Designing a nanobody against a MarR family regulator

The target is a MarR family transcriptional regulator from Fannyhessea vaginae.

Target sequence: MCLVHVVRYVFEWEFVMADQDERESLLDAWISLTTIINNDRLVSVLPYNEAVVCRILLQHVDEDITATELCKIMNMQKSQMNHTLAAMEHKKLIIRKRCTSDKRCIFIRLNEAEMDVYNRQHAQVMHIVENLIATLGEEQTKQVIKLLRVLADTADKELGNHKD

Starting nanobody, numbered sequentially rather than by an antibody scheme: QVQLQESGGGLVQPGGSLRLSCAASGSLFSAFKGGWYRQTPGNQRELVATISTYGLTKYADSLKGRFTISRENAENTVYLQMNSLKPEDTAIYYCKYSTLNYDNRVIDYWGQGTQVTVSS

The predicted pose of the binder on its target:
């Protein structure tokens, strides 16, 4: 085996590992976080997607929102959203309302009379969040929120560019 | 403690442009929706535009196309770009931010307002 080959291979490996160490460390931290805090582990009362739809509708209670808009917000396929909304309608968590200006347009509204299920699920999630805040402290929690917002905005732009 | 800081108002000629900004700080840093309303004397405040953390925007029908709302999450700031200004756009412009409390109720916080005057 030629000495020049060995030296060249080792040299390129260390350069790649230096760059990849930073990139791999970020990736591993991301995978670790999303594996530990995943949809199935956060929720026990409502499926994750149903809980998230409830939260979005609460934030937009004074607005009309369509299934198409929910798909965009949640980055969900139309068929998966339709399945989620059908399950929620069966549980009476939402009400469908036909648009007055366009019969093909259906608005999704929260059924405020049946919010007990969501409130129980939300309280369980808030208990977890409060323990995380207690571990981090107030200052670090604010920094985490800021960094997560920057990461989400950046990822949305990068993934949107790849759709085209 | 100041929680909402409005800026960018002033006097402008018809056809001109202004950019309003509203920064939220303190307990409003994590508000999920921001927006702009305006008010003329003797009238109720009316919606101009809102933007959510999810990027969902709403505009008053008459203002769409002339006004653009945007948000910079890292600066926790909402902007209103106002183009092709007309004398009827003269008003006090108020920033509003919305939060959810523990009971899942929306709580609104208002700025003090910034005057926009469009005059010949």
């Amino acid at each position: 085996m030629c000495l020049v080959h060995v030296v060249r291979y080792v040299f390129e490996w260390e350069f790649v590992m230096a760059d990849q160490d930073e990139r791999e460390s970020l990736l591993d931290a991301w995978i670790s976080l999303t594996t530990i805090i995943n949809n199935d582990r956060l929720v026990s009362v409502l499926p994750y997607n149903e809980a998230v739809v409830c939260r979005i509708l609460l934030q937009h209670v004074d607005e009309d929102i369509t299934a198409t808009e929910l798909c965009k917000i949640m980055n969900m396929q139309k068929s998966q959203m339709n399945h989620t909304l059908a399950a929620m309608e069966h549980k009476k968590l939402i009400i469908r309302k036909r648009c007055t200006s366009d019969k093909r347009c259906i608005f999704i509204r929260l059924n405020e009379a049946e919010m007990d299920v969501y409130n129980r699920q939300h309280a369980q999630v808030m208990h977890i969040v409060e323990n995380l805040i207690a571990t981090l402290g107030e200052e670090q929690t604010k920094q985490v929120i800021k960094l997560l917002r920057v990461l989400a905005d950046t990822a949305d732009k990068e993934l949107g560019n790849h759709k085209d | 403690q100041v929680q909402l800081q409005e800026s960018g108002g002033g006097l402008v000629q018809p056809g001109g442009s202004l950019r309003l900004s509203c920064a939220a700080s303190g307990s409003l840093f994590s508000a999920f929706k921001g927006g702009w309303y305006r008010q003329t004397p003797g009238n109720q405040r009316e919606l101009v535009a809102t933007i959510s953390t999810y990027g969902l925007t709403k505009y008053a029908d008459s203002l769409k196309g002339r006004f653009t709302i945007s948000r910079e999450n890292a600066e926790n700031t909402v902007y209103l770009q106002m183009n092709s200004l007309k004398p009827e756009d003269t008003a006090i412009y108020y920033c509003k931010y919305s939060t959810l409390n523990y009971d899942n109720r929306v709580i609104d916080y208002w700025g003090q307002g910034t005057q926009v005057t469009v005059s010949s």

All structures and binding effects here are computed, not measured, and may be mistaken.

1. The binder's K58 hydrogen-bonds to the backbone of target D64, while its L100 grazes target R55 and Q59. Do K58→N and L100→H together impair binding? Yes, predicted binding is impaired, and the starting design stays. The variant has no reliable placement on the target. Asparagine gives up lysine's reach and charge beside an acidic loop, and histidine makes position 100 more polar; either could be responsible.

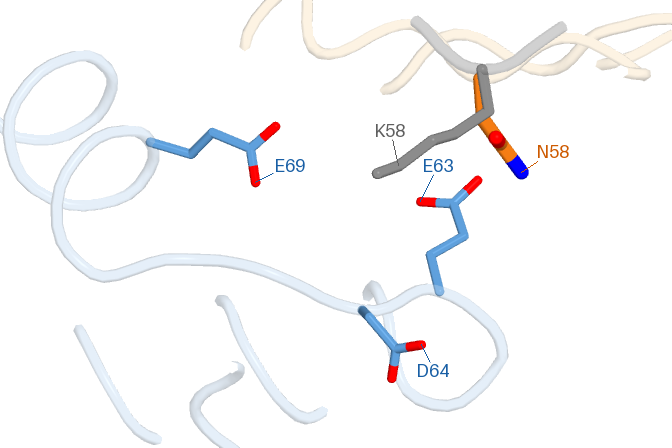
Binder K58→N near target E63, D64 and E69, with the old side chain gray, the new one orange and target residues blue. These views use one predicted model apiece and draw its polar contacts as dashes; some don't hold up in repeat predictions, and the text doesn't count them.

2. In the binder's CDR1, S30 brushes target R149 and F32 rests against target Q59. Should S30→F with F32→L be considered a downgrade? Yes, the prediction is a downgrade, so neither is kept. F30 lies against R149, L32 still meets Q59, and binder Y54 now reaches Q59 too. These contacts do not explain the decline.

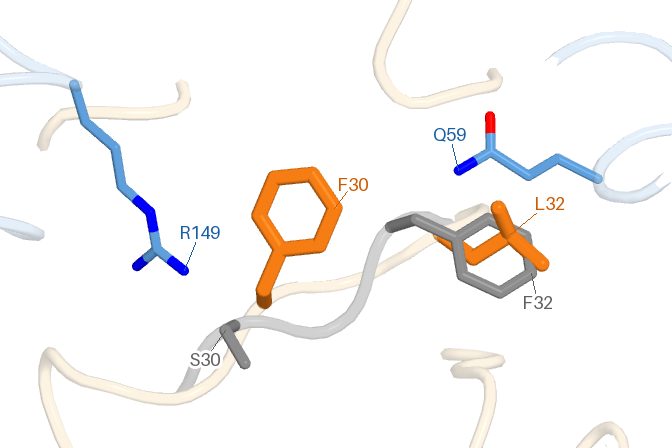
Binder S30→F and F32→L with target Q59 and R149.

3. Binder F32 leans on target Q59, and Y54 in CDR2 sits against target I56 and I73. Could F32→S with Y54→V weaken the interaction? Yes, it is expected to weaken it greatly, and the pair is dropped. No dependable bound arrangement emerges. Both mutations replace an aromatic ring with a much smaller side chain, probably leaving too little surface to cover the target's helices.

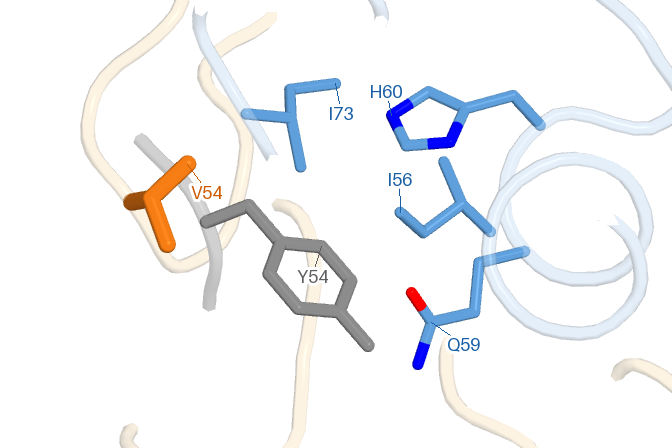
Binder Y54→V with target I56, Q59, H60 and I73.

4. Is K58→R, at the CDR2 lysine that hydrogen-bonds to the backbone of target D64, bad news for binding? No, good news: predicted binding rises, and this becomes the best design so far. Arginine keeps the backbone bond and adds salt bridges to target E63 and E69. Its long side chain ends in a broad, positively charged group that can engage several oxygens at once, which likely suits this acidic patch.

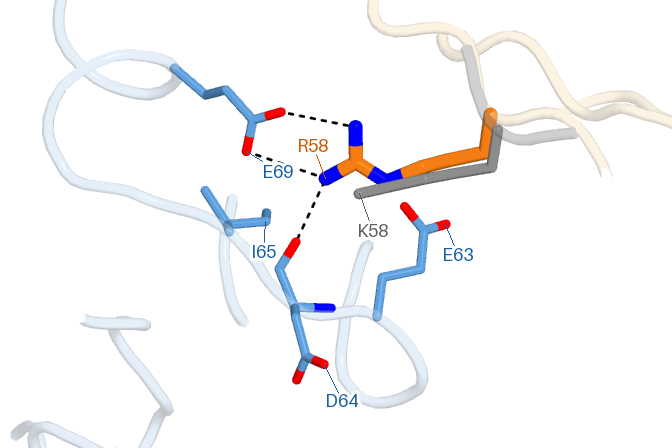
Binder K58→R with target E63, D64, I65 and E69.

5. Binder S52 only skims target H60, and L100 in CDR3 now rests on target L58. What do S52→N and L100→M do to binding? Nothing notable; modelled binding holds steady, and the round 4 design stays. N52 presses against H60 and hydrogen-bonds to it, while M100 covers target L58 and Q59. Binder L56, however, loses touch with target H60 and I65, so gains and losses may cancel.

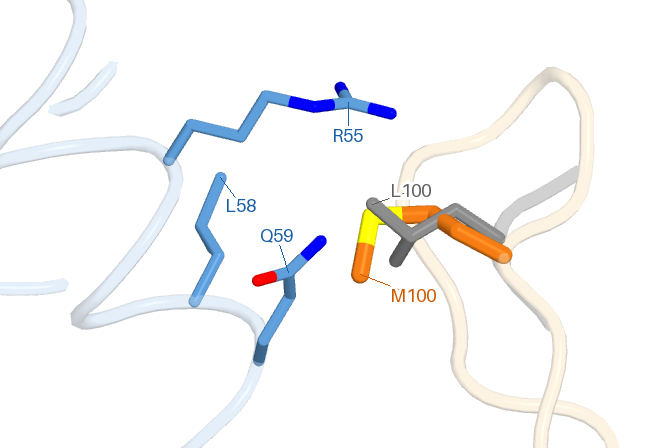
Binder L100→M with target R55, L58 and Q59.

6. Binder F29 lies across target K142, I145 and K146 and makes a backbone hydrogen bond to R149; binder F32 rests on target Q59. Is F29→L with F32→H a gain in affinity? Yes, predicted affinity improves, and both join R58 in the best design so far. L29 merely grazes R149, but H32 stays against Q59 and hydrogen-bonds to its backbone. Binder L28 now meets target K142, Y54 hydrogen-bonds to Q59, and S52 touches target H60 as L56 leaves it. Better polar pairing around Q59 may outweigh the lost phenylalanine contacts, though neither mutation is tested alone.

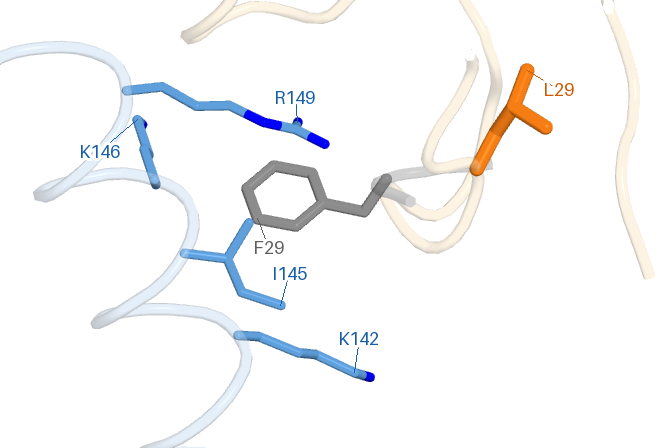
Binder F29→L with target K142, I145, K146 and R149.

7. Binder S30 now hydrogen-bonds to target R149, while T53 in CDR2 has no lasting contact. Do S30→G and T53→I impair binding? No, they improve computed binding, and both are carried forward. G30 only brushes target I145 and R149, but I53 settles against R149 and the framework's N73 hydrogen-bonds to it. Binder Y54 also closes onto target Q59. The pair may give R149 a better seat, despite binder L28 leaving target K142 and the positive binder R71 lying near R149.

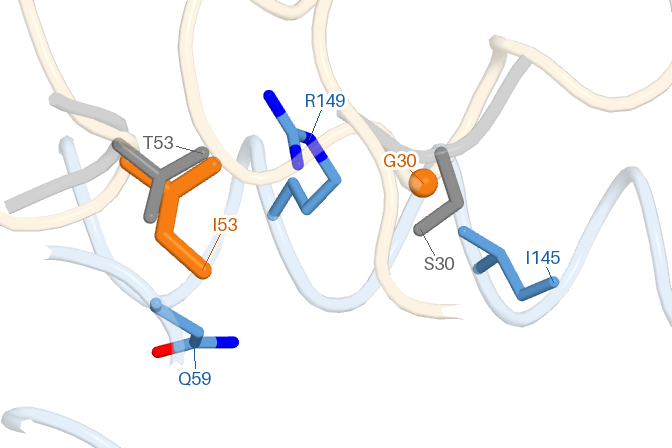
Binder S30→G and T53→I with target Q59, I145 and R149.

8. V106 in the binder's CDR3 makes only glancing contact with target L58 and V61. Should V106→Y count as a downgrade from the best design so far? Yes, a large predicted downgrade, and valine stays. Tyrosine hydrogen-bonds to the backbone of target Q59, binder S52 bonds to target H60, and binder A74 meets target V150. But binder N73 loses its bond to target R149, and L100 leaves target R55. The bulky ring may shift the whole nanobody, costing more than the new contacts repay.

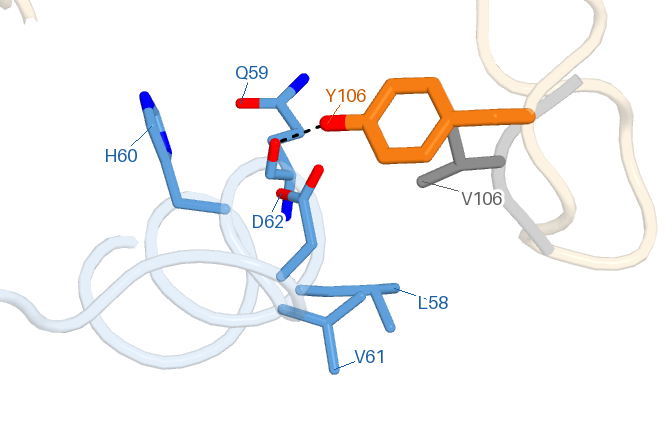
Binder V106→Y with target L58, Q59, H60, V61 and D62.

9. Binder Y54 nestles among target I56, Q59, H60 and I73 and hydrogen-bonds to Q59; binder L100 lies along target R55, L58 and Q59. Could Y54→I with L100→D weaken the interaction? Yes, the predicted weakening is severe, and both are discarded. The variant finds no convincing position on the target. Isoleucine lacks tyrosine's ring and hydroxyl, and aspartate puts a charge beside the hydrophobic target L58. Both are plausible causes.

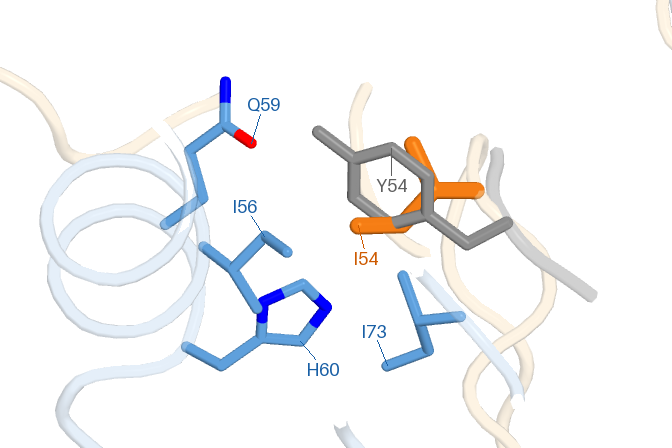
Binder Y54→I with target I56, Q59, H60 and I73.

10. K33 in the binder's CDR1 forms salt bridges with target D62 and E63. Is K33→F bad news for binding? Yes, predicted binding suffers badly, so lysine stays. Phenylalanine rests against E63 but cannot pair with either charge. Binder T50 and S52 gain hydrogen bonds to target E63 and H60 respectively, while the N73 bond to target R149 and the L100 contact with target R55 disappear. This single mutation suggests that the acidic loop needs a positive partner here.

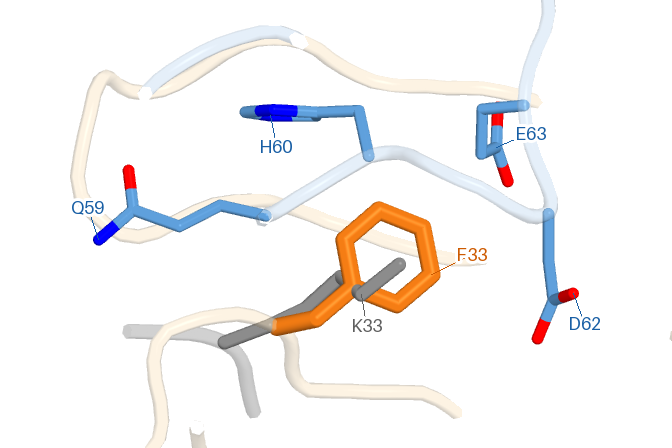
Binder K33→F with target Q59, H60, D62 and E63.

11. Binder G30 lightly touches target I145 and R149, and L56 in CDR2 leans on target E69. What do G30→E and L56→P do to binding? They sharply weaken modelled binding and are not kept. E30 forms a salt bridge with R149 and P56 meets target I73 instead of E69, while binder N73 loses its bond to R149. Glutamate may draw R149 from its seat, or proline's rigid backbone may distort CDR2. A new salt bridge is evidently no guarantee of progress.

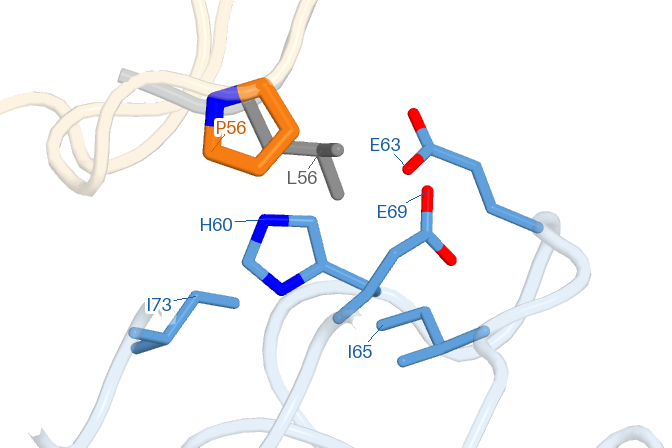
Binder L56→P with target H60, E63, I65, E69 and I73.

12. N104 in the binder's CDR3 touches target L58 and hydrogen-bonds to target N119. Is N104→T a gain-of-affinity mutation? No, predicted affinity is essentially unchanged, and asparagine stays. Threonine gives up those contacts and sits against target H122 instead. The even trade suggests that the bond to N119 is dispensable.

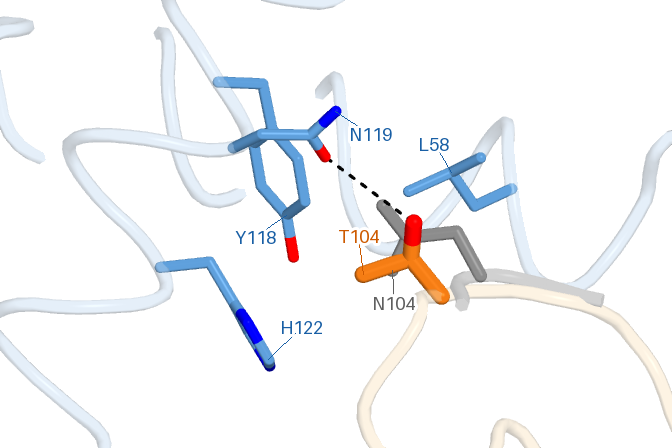
Binder N104→T with target L58, Y118, N119 and H122.

13. Binder I53 rests on target R149, while binder R58 pairs with target E63 and E69 and bonds to the D64 backbone. Do I53→W and R58→V impair binding? Yes, predicted binding is heavily impaired, and both are rejected. W53 still meets R149, but V58 simply lies against E63, without the salt bridges or backbone bond. Binder Y54 and N73 also sit less closely against target Q59 and R149 respectively. Losing arginine's charge is a likely cause, in line with round 4, though tryptophan's bulk may contribute.

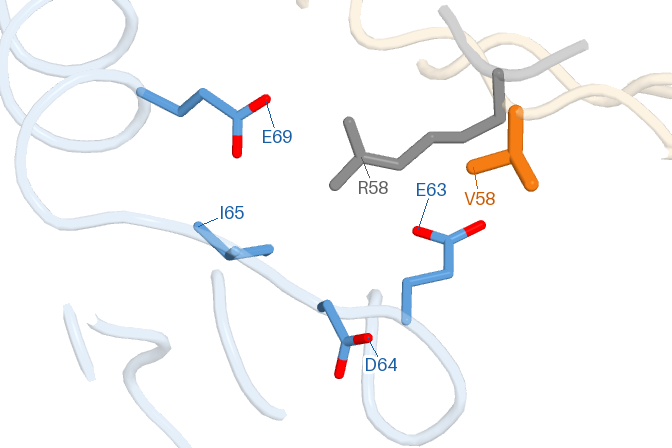
Binder R58→V with target E63, D64, I65 and E69.

14. Binder A31 just brushes target R149, against which binder I53 rests. Should A31→V with I53→L be considered a downgrade? Yes, a steep one in the prediction, so the round 7 design stays. Neither new side chain keeps a consistent hold on the target. Binder N73 loses its bond to R149, and L100 leaves target R55. These chemically mild changes may matter because the fit around R149 depends on shape: leucine branches farther from the backbone than isoleucine, and valine needs more room than alanine.

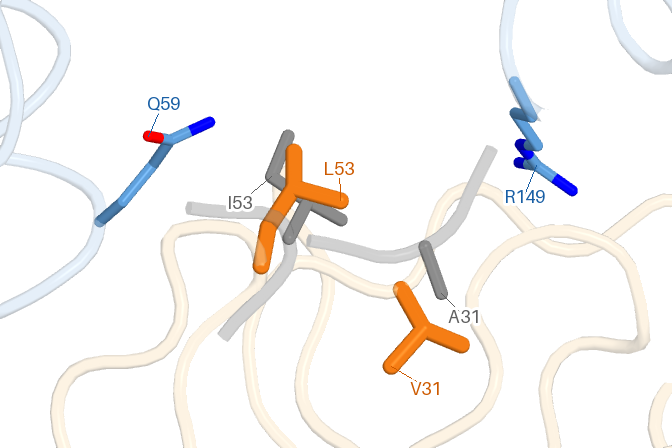
Binder I53→L and A31→V with target Q59 and R149.

15. Could S52→A, at the CDR2 serine resting against target H60, weaken the interaction? Unlikely; predicted binding stays similar, and serine is retained. Alanine makes only faint contact with H60, and binder Y54 eases away from target Q59. The serine hydroxyl seems to contribute little, consistent with the neutral result when asparagine is tried here in round 5.

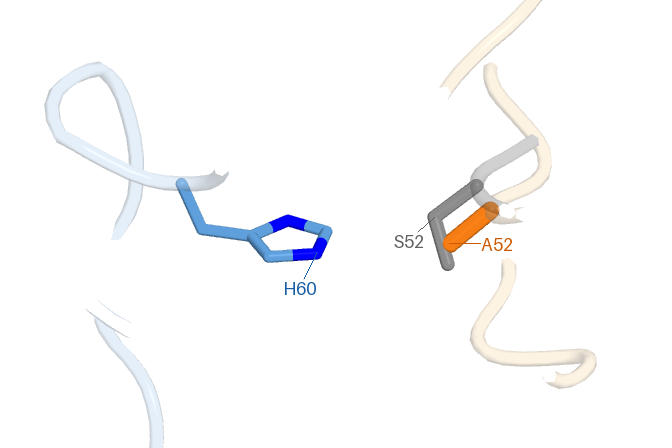
Binder S52→A with target H60.

16. Binder L56 leans on target E69, while binder N104 touches target L58 and hydrogen-bonds to N119. Is L56→I with N104→H bad news for binding? Yes, computed binding suffers, and neither is kept. H104 preserves those contacts and adds target Y118 and H122, while the new isoleucine meets target I73 instead of E69. Proline makes the same switch in round 11, so leucine may fit position 56 better, but both rounds include a second mutation.

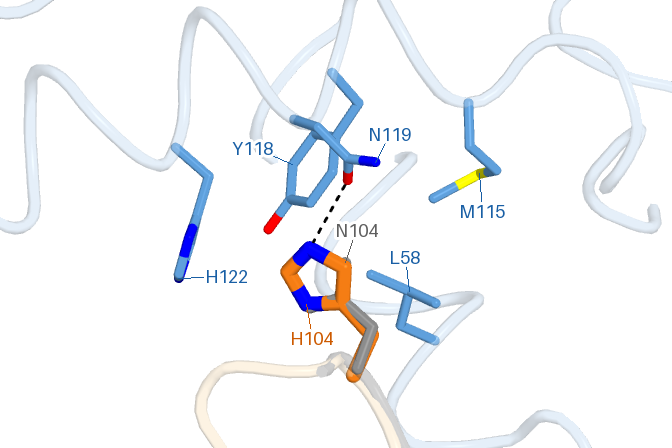
Binder N104→H with target L58, M115, Y118, N119 and H122.

The best design overall comes from round 7 and carries F29→L, S30→G, F32→H, T53→I and K58→R. It is predicted to bind far better than the starting nanobody, with moderate confidence in the modelled interface.

Final sequence: QVQLQESGGGLVQPGGSLRLSCAASGSLLGAHKGGWYRQTPGNQRELVATISIYGLTRYADSLKGRFTISRENAENTVYLQMNSLKPEDTAIYYCKYSTLNYDNRVIDYWGQGTQVTVSS

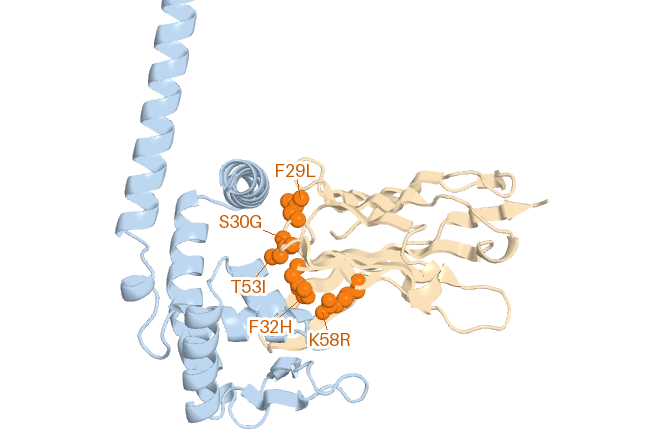
The final complex, with the target pale blue, the binder pale orange and side chains that differ from the start shown as orange spheres.

What does this target want from a binder? The predictions favor positive side chains facing its acidic patch: binder K33 for target D62 and E63, and binder R58 for target E63, E69 and the D64 backbone. These positions have the clearest support, since each is tested alone.

Around target Q59, the predictions favor rings that can also hydrogen-bond: binder H32, and binder Y54, which additionally covers target I56, H60 and I73. Binder L100 supplies a hydrophobic surface along target R55, L58 and Q59, with methionine apparently tolerated, and binder L56 rests on target E69. At target R149, the favored arrangement has a tiny binder G30, the branched I53 against the arginine, and N73 hydrogen-bonding to it and to target D153. Nearby, binder L29 meets target K142 in the final model. Binder positions 52 and 104 appear more forgiving of small side chains.

The predictions argue against removing the positive charge at binder position 33 or 58, or placing a bulky ring at 106. Less certainly, because these mutations come in pairs, they discourage shrinking Y54, making position 100 polar, replacing L56, or enlarging or reshaping positions 30, 31 and 53. Across the rounds, added contacts often bring no predicted benefit when existing ones are disturbed.